The target is a DUF1493 family protein: MVNNQDVIDWYNLGWNKTGKWPVTIDTSLTTGRYVWVWETGEEIMTSYFKTFGVDTEGFNFLKYWPDEKGMIPNFLLPKSCRVKYIEPAPLTLRMLAESARAGKWLYD

The starting binder is a nanobody, numbered sequentially along the chain shown: EVQLLESGGGEVQPGGSLRLSCAASGFTVSSAIMHWYRQAPGKQREWVSTIIFNGKTYYASSVKGRFTISRDNAKNTLYLQMSSLRAEDTAVYYCAKNDYHGGLISREPYWGQGTLVTVKP

The predicted pose of the binder on its target:
Amino acid sequence: MVNNQDVIDWYNLGWNKTGKWPVTIDTSLTTGRYVWVWETGEEIMTSYFKTFGVDTEGFNFLKYWPDEKGMIPNFLLPKSCRVKYIEPAPLTLRMLAESARAGKWLYD
Amino acid sequence: EVQLLESGGGEVQPGGSLRLSCAASGFTVSSAIMHWYRQAPGKQREWVSTIIFNGKTYYASSVKGRFTISRDNAKNTLYLQMSSLRAEDTAVYYCAKNDYHGGLISREPYWGQGTLVTVKP
């Protein structure tokens, strides 16, 4: 059974090796103070589905990283530079843990 | 330690030009998201221009065509070339950066101390 700490440990080993940015089960990858760019978000989710054996059916990547592939999140650009702004849905480590326990994505 | 030291402000006649500099230390400007902001007396700080790590640039509509953001990677310095200056451009200008590390962006910027630009009537 996948517990919350299993997901936190996996995340830290892969993308927070120094522990510089402490995370909790409620830390979001797409919203809040620290956010991931599209390319790295893709790498993280690919690793997640493989590592925890989660069925990818129903997962909508663009819900969490909307718009075209960009170098930075749109909210860091002024509104005058944004073409189409769509608010990213939060993607928390809790959501990852709950879906891993279920063996399928629960949030789309 | 991140430091941002602005310089190049001063008094100028309308229609004149100034070049602002922001000497950076503790990080590489070419690997960061760099901004200029300004704050006129009695007003909120407003965004002016941004250059991102791949060199793409963005400008507020009020300065587009008159201001140019650039960087010199060898000197680790950010610039704002200002031309056709107007009285409404009078403000303290701030250099700012967001952390960018391996795909992770911190939304809280680091701020410089500012440099004053006065466009005399």
């Amino acid at each position: 059974m996948v517990n919350n700490q299993d997901v936190i440990d996996w995340y830290n080993l892969g993308w927070n090796k120094t522990g510089k940015w402490p995370v909790t089960i409620d830390t979001s990858l797409t919203t809040g103070r620290y956010v991931w760019v599209w390319e790295t978000g893709e790498e993280i989710m690919t690793s997640y589905f493989k590592t925890f054996g989660v069925d990818t059916e129903g997962f909508n990547f663009l819900k969490y990283w909307p718009d075209e592939k960009g170098m930075i999140p749109n909210f860091l650009l002024p509104k005058s530079c944004r073409v189409k702004y769509i608010e990213p849905a939060p993607l928390t480590l809790r959501m990852l843990a709950e879906s891993a326990r279920a063996g399928k994505w629960l949030y789309d | 330690e991140v430091q941002l030291l602005e310089s190049g402000g001063g008094e100028v006649q309308p229609g004149g030009s100034l070049r602002l500099s922001c000497a950076a230390s503790g990080f590489t400007v070419s690997s960061a998201i760099m901004h200029w902001y300004r704050q006129a007396p009695g007003k909120q700080r407003e965004w002016v221009s941004t250059i991102i790590f791949n060199g793409k640039t963005y400008y507020a509509s009020s300065v587009k065509g008159r201001f140019t953001i650039s960087r010199d990677n060898a000197k680790n310095t950010l610039y704002l070339q200002m031309s056709s200056l107007r009285a409404e451009d009078t403000a303290v200008y701030y250099c700012a950066k967001n952390d960018y590390h391996g795909g992770l962006i911190s939304r809280e910027p680091y701020w410089g101390q500012g440099t004053l630009v006065t466009v005399k009537p």

All structures and effects on binding described here were computed, not measured.

## Candidate 1: Tyr100Leu

The first replacement put leucine in place of Tyr100, a residue in the binder's CDR3 loop that only grazed the target's Val37. After Tyr100Leu, the binder was predicted to hold the target about as tightly as the starting design did. Leucine grazed Val37 too, and although a few contacts shifted elsewhere, the aromatic ring seemed to contribute little. Tyr100 was kept.

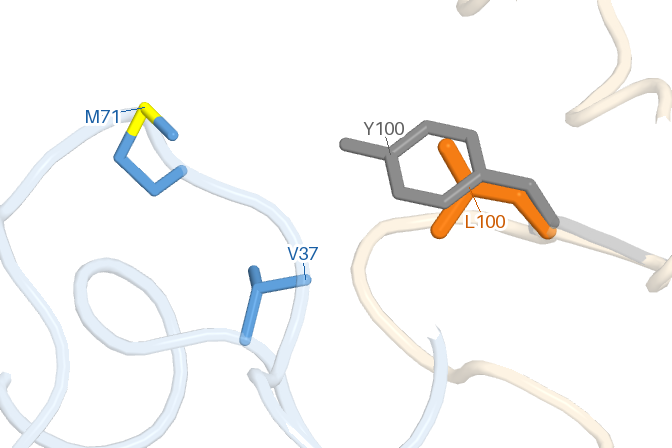
Tyr100Leu, with the old side chain in gray, the new one in orange and the target's Val37 and Met71 in blue. Dashes in these pictures mark polar contacts in a single prediction; a bond that most other predictions lack is treated as absent in the text.

## Candidate 2: Leu104Val + Arg107Lys

In CDR3, Leu104 nestled against the target's Trp21, Tyr34, Val35 and Trp36. Arg107 hydrogen-bonded to the target backbone at Gly32 and Arg33 and lay against Arg33, Val35 and Phe75. The Leu104Val + Arg107Lys variant probably bound less strongly, according to the prediction. It could not be placed reliably on the target, and neither replacement could be singled out as the cause.

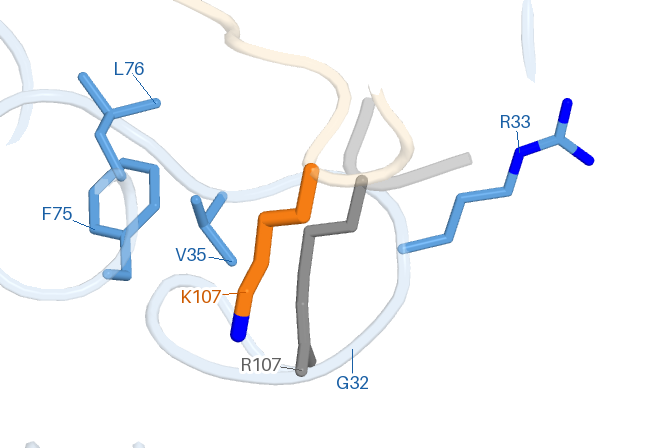
Arg107Lys beside the target's Gly32, Arg33, Val35, Phe75 and Leu76.

## Candidate 3: Leu104Pro

Here proline replaced Leu104, which sat among the target's Trp21, Tyr34, Val35 and Trp36. Modeling suggested that the binder lost affinity relative to the starting design. No dependable binding geometry emerged, but proline has less reach than leucine and restricts the backbone, and either could have spoiled the fit.

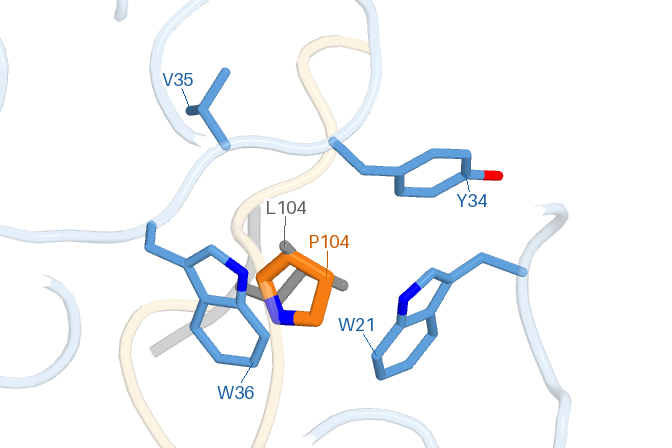
Leu104Pro with the target's Trp21, Tyr34, Val35 and Trp36.

## Candidate 4: Phe53Val

Phe53, in the binder's CDR2 loop, had no consistent contact with the target. The predicted affinity conferred by Phe53Val roughly equaled that of the starting design. Valine found no lasting partner either, so trimming the ring probably removed little of use. The starting design remained the best so far.

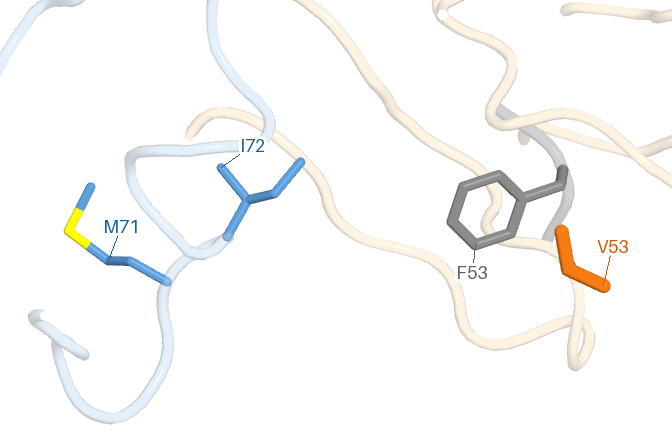
Phe53Val shown with the target's Met71 and Ile72.

## Candidate 5: Ile105Trp + Glu108Val

Ile105 in CDR3 shared a backbone hydrogen bond with the target's Val35 and touched Val37 and Leu76, while Glu108 rested on the target's Arg33. After Ile105Trp + Glu108Val, the binder was expected to hold on more loosely than the best design so far. Its position on the target was uncertain. Tryptophan may have been too bulky, though losing the glutamate beside a positive residue could also have mattered.

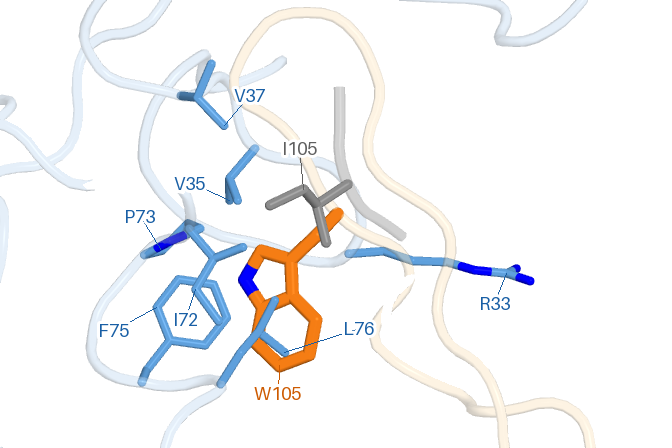
Ile105Trp, laid onto the earlier design's pose, among target residues including Val35, Val37, Phe75 and Leu76.

## Candidate 6: Arg107Thr

Threonine replaced Arg107, which had hydrogen-bonded to the target backbone at Gly32 and Arg33 and touched Arg33, Val35 and Phe75. The Arg107Thr variant was predicted to bind more strongly and became the best design so far.

Threonine kept those contacts and added a side-chain hydrogen bond to the backbone of the target's Arg33. A short, neutral side chain with a hydroxyl plausibly suited this spot better than a long one bringing positive charge toward another arginine. Elsewhere, the binder's Trp47 and Ile52 met the target's Cys81 and Ile72, respectively, while its His101 lost contact with the target's Trp21.

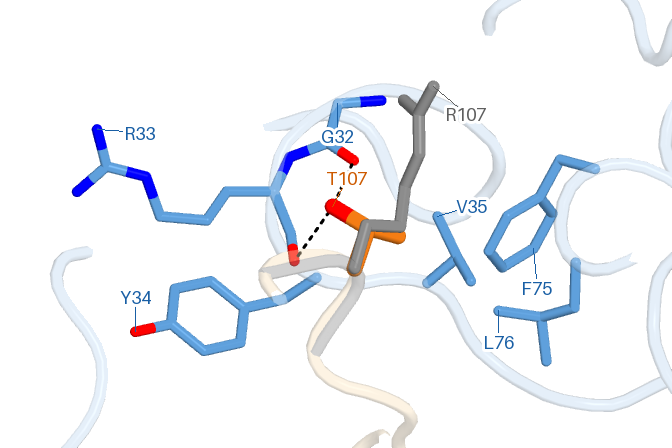
Arg107Thr alongside the target's Gly32, Arg33, Val35 and Phe75.

## Candidate 7: Gly103Tyr + Ile105Val

Gly103 in CDR3 formed a backbone hydrogen bond with the target's Val37. Ile105 did the same with the target's Val35 and leaned on Val37, Pro73 and Leu76. Modeling suggested that, upon Gly103Tyr + Ile105Val, the binder lost a great deal of affinity relative to the Arg107Thr design. With no trustworthy placement, added bulk at one position could not be separated from lost bulk at the other.

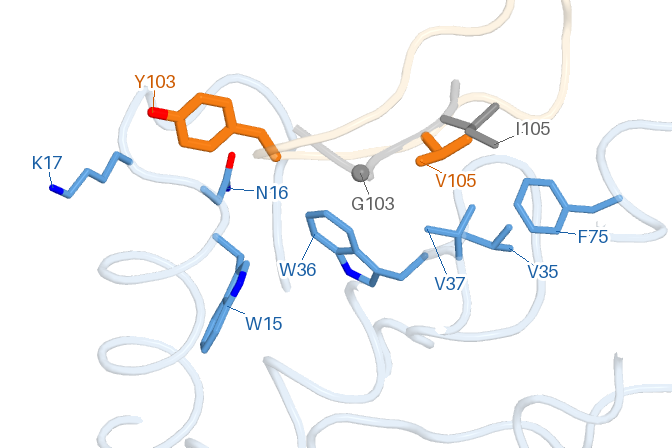
Gly103Tyr + Ile105Val with target residues including Lys17, Val35, Trp36 and Val37.

## Candidate 8: Gly103Met

Methionine replaced Gly103, the backbone partner of the target's Val37. The computed affinity trailed that of the best design so far by a wide margin. The new contacts could not be established. Glycine has no side chain and adopts backbone angles that other residues resist, so it may have been what let the loop lie close against the target.

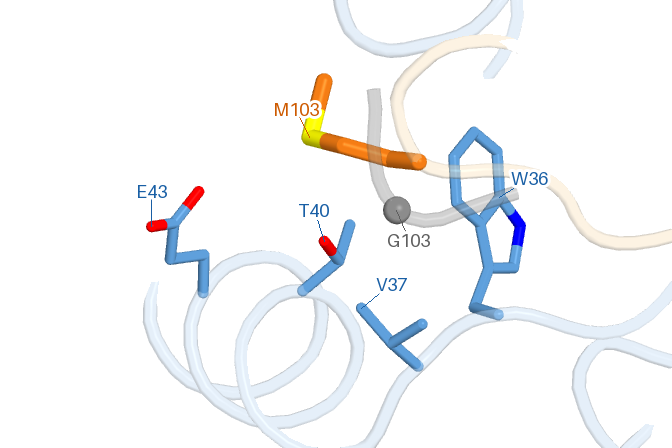
Gly103Met near the target's Trp36, Val37, Thr40 and Glu43.

## Candidate 9: Thr107Lys

Thr107 hydrogen-bonded to the target backbone at Gly32 and Arg33 and touched Arg33, Val35 and Phe75. After Thr107Lys, the binder's predicted hold was far looser than that of the best design so far.

Lysine kept only the backbone-to-backbone bond with Arg33 and the contact with Phe75. Both arginine and threonine had also bonded to the target backbone through their side chains, so losing that link probably mattered beyond any effect of charge.

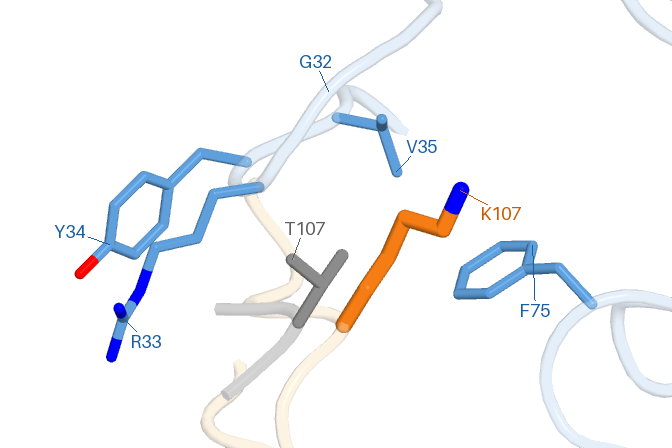
Thr107Lys beside the target's Gly32, Arg33, Tyr34, Val35 and Phe75.

## Candidate 10: Gly103Val + Leu104Ala

These replacements changed two neighbors: Gly103, bonded to the backbone of the target's Val37, and Leu104, seated against the target's Trp21, Tyr34, Val35 and Trp36. The variant was expected to bind far less strongly than the best design so far. It settled into no convincing arrangement. Valine may have crowded the backbone pairing, and alanine may have left the aromatic surface uncovered, but their effects were not separated.

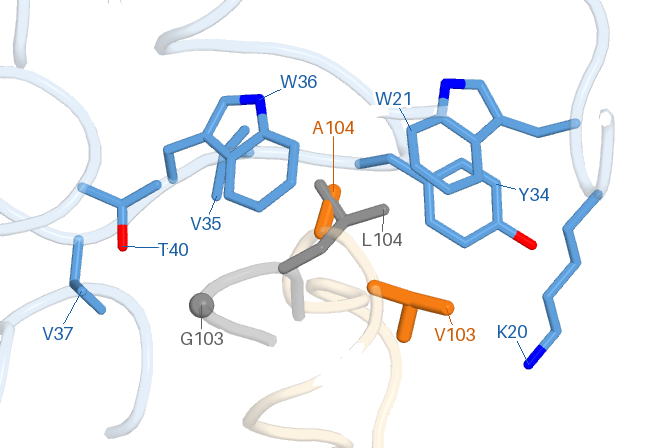
Gly103Val + Leu104Ala with target residues including Trp21, Tyr34, Trp36 and Val37.

## Candidate 11: Gly103Tyr

Tyrosine again replaced Gly103 opposite the target's Val37, this time with the binder's Ile105 intact. Modeling suggested a large loss of affinity compared with the best design so far. Although the complex was too uncertain to read, Gly103Tyr was evidently enough to do the damage without Ile105Val. Together with the methionine result, this pointed to little tolerance for bulk here.

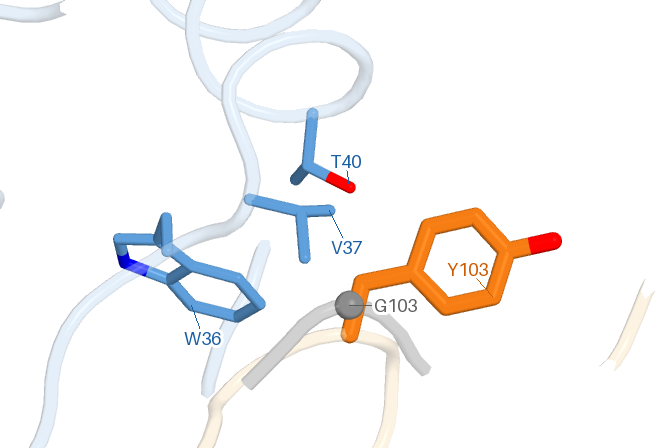
Gly103Tyr next to the target's Trp36, Val37 and Thr40.

## Candidate 12: Leu104Tyr + Glu108Asp

Leu104 occupied the target's aromatic patch around Trp21, Tyr34 and Trp36, and Glu108 now formed a salt bridge with the target's Arg33. The predicted affinity conferred by Leu104Tyr + Glu108Asp fell far below that of the best design so far. No reliable contacts were available to explain it. Tyrosine might have been too large for the patch, or aspartate too short for the salt bridge.

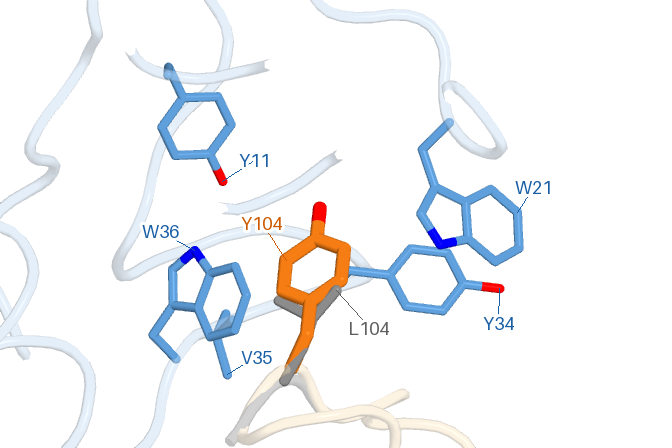
Leu104Tyr among the target's Tyr11, Trp21, Tyr34, Val35 and Trp36.

## Candidate 13: Phe53Trp

Tryptophan replaced Phe53, the CDR2 residue with no regular target partner. After Phe53Trp, the binder was predicted to hold the target more tightly than the best design so far, and the replacement was carried forward with Arg107Thr.

Trp53 reached the target's Val37. The binder's Tyr58 also gained a contact with the target's Met71 and a hydrogen bond to the backbone of Ile72. The larger ring system probably spanned a gap that neither phenylalanine nor valine could.

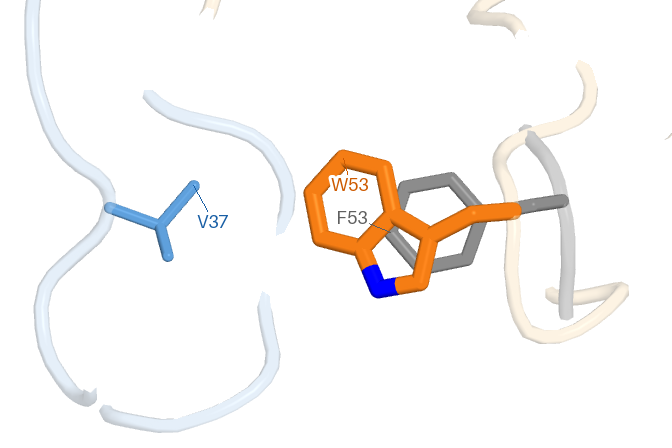
Phe53Trp with the target's Val37.

## Candidate 14: Gly102Arg + Ser106Asp

In CDR3, Gly102 only brushed the target's Trp36 and Thr40, and Ser106 rested on the target's Tyr34. By the prediction, the Gly102Arg + Ser106Asp variant probably bound more strongly than the best design so far, and both replacements were kept.

Asp106 retained the Tyr34 contact and added a salt bridge with the target's Arg33. Arg102 ended up near the target's Lys17, a normally unfavorable meeting of positive charges. The salt bridge offered a plausible explanation, but neither replacement was tested alone.

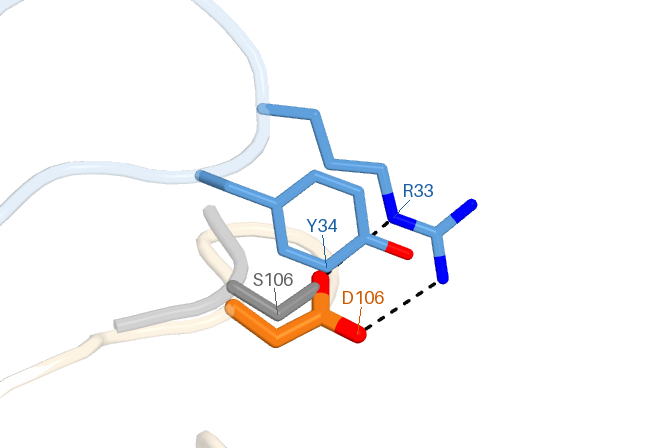
Ser106Asp beside the target's Arg33 and Tyr34.

## Candidate 15: Ile105Phe

Phenylalanine replaced Ile105, which paired with the target backbone at Val35 and touched Val37, Pro73 and Leu76. Modeling suggested that the binder lost much of its affinity relative to the best design so far.

Phe105 kept the backbone bond and contacted the target's Val35, Val37, Phe75 and Leu76. However, the binder's Ile52, Trp53 and Asn54 lost their respective links to the target's Ile72, Val37 and Gly70. The ring seemed to fit locally at the cost of displacing CDR2.

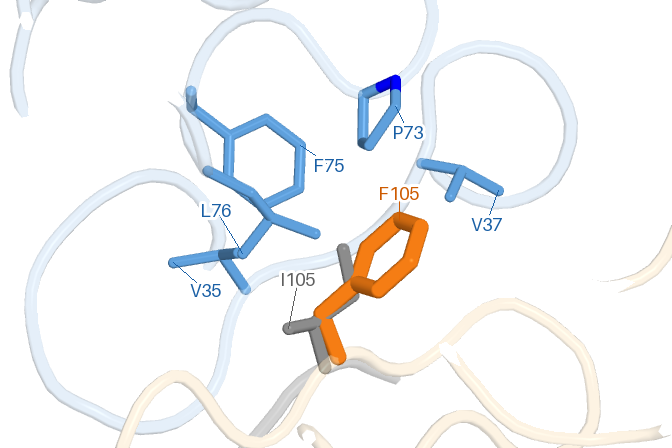
Ile105Phe among the target's Val35, Val37, Pro73, Phe75 and Leu76.

## Candidate 16: Leu104Pro

Leu104Pro was repeated in the updated binder, where leucine still lay against the target's Trp21, Tyr34, Val35 and Trp36. The computed affinity lagged far behind that of the best design so far. Proline touched the same residues, but neighboring Gly103 lost its backbone hydrogen bond with the target's Val37. The rigid ring probably bent the loop out of alignment.

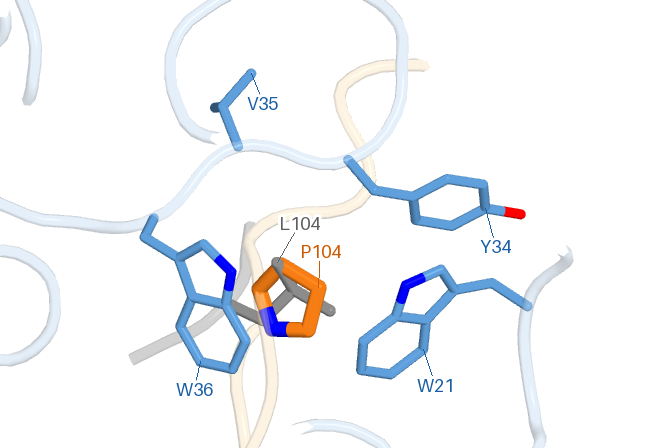
Leu104Pro against the target's Trp21, Tyr34, Val35 and Trp36.

## What this target wants from a binder

The best design overall came from candidate 14 and carried Phe53Trp + Gly102Arg + Ser106Asp + Arg107Thr. It was predicted to bind far better than the starting design, with moderate confidence in its modeled interface.

Its sequence was: EVQLLESGGGEVQPGGSLRLSCAASGFTVSSAIMHWYRQAPGKQREWVSTIIWNGKTYYASSVKGRFTISRDNAKNTLYLQMSSLRAEDTAVYYCAKNDYHRGLIDTEPYWGQGTLVTVKP

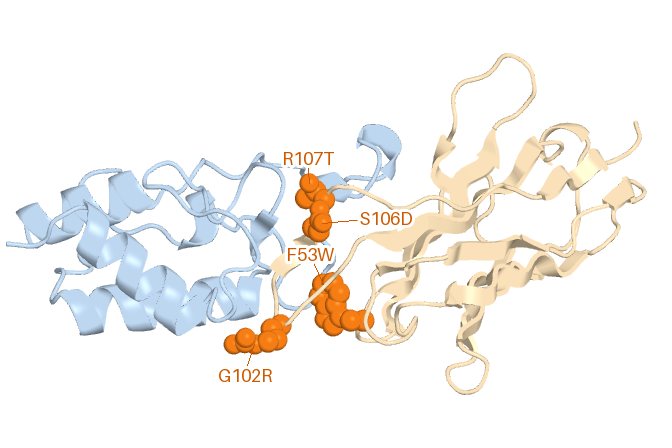
The final complex, with the target in pale blue, the binder in pale orange and side chains that differ from the start as orange spheres.

The predictions favored a CDR3 that ran along the target from Arg33 to Val37, joined backbone to backbone through binder positions 103, 105 and 107. That stretch did best with glycine at 103, leucine at 104 against the aromatic patch, and isoleucine at 105 on the adjoining hydrophobic surface. Position 107 preferred threonine, whose hydroxyl reached the target backbone. Aspartate at 106 complemented the target's Arg33, although its benefit was seen only together with the binder's Arg102.

Outside CDR3, the predictions favored a large aromatic residue, tryptophan, at binder position 53 to reach the target's Val37. The binder's Ile52, Asn54, Lys56 and Tyr58 engaged the target loop from Gly70 to Ile72, and framework residue Trp47 covered the target's Leu77, Pro78 and Cys81, though these supporting positions were never varied.

The clearest things to avoid in the binder were bulk at 103, proline at 104, an aromatic ring at 105 and lysine at 107. In these models, touching the same target residues was not enough if a replacement disturbed the backbone pairing or the contacts of the neighboring loop.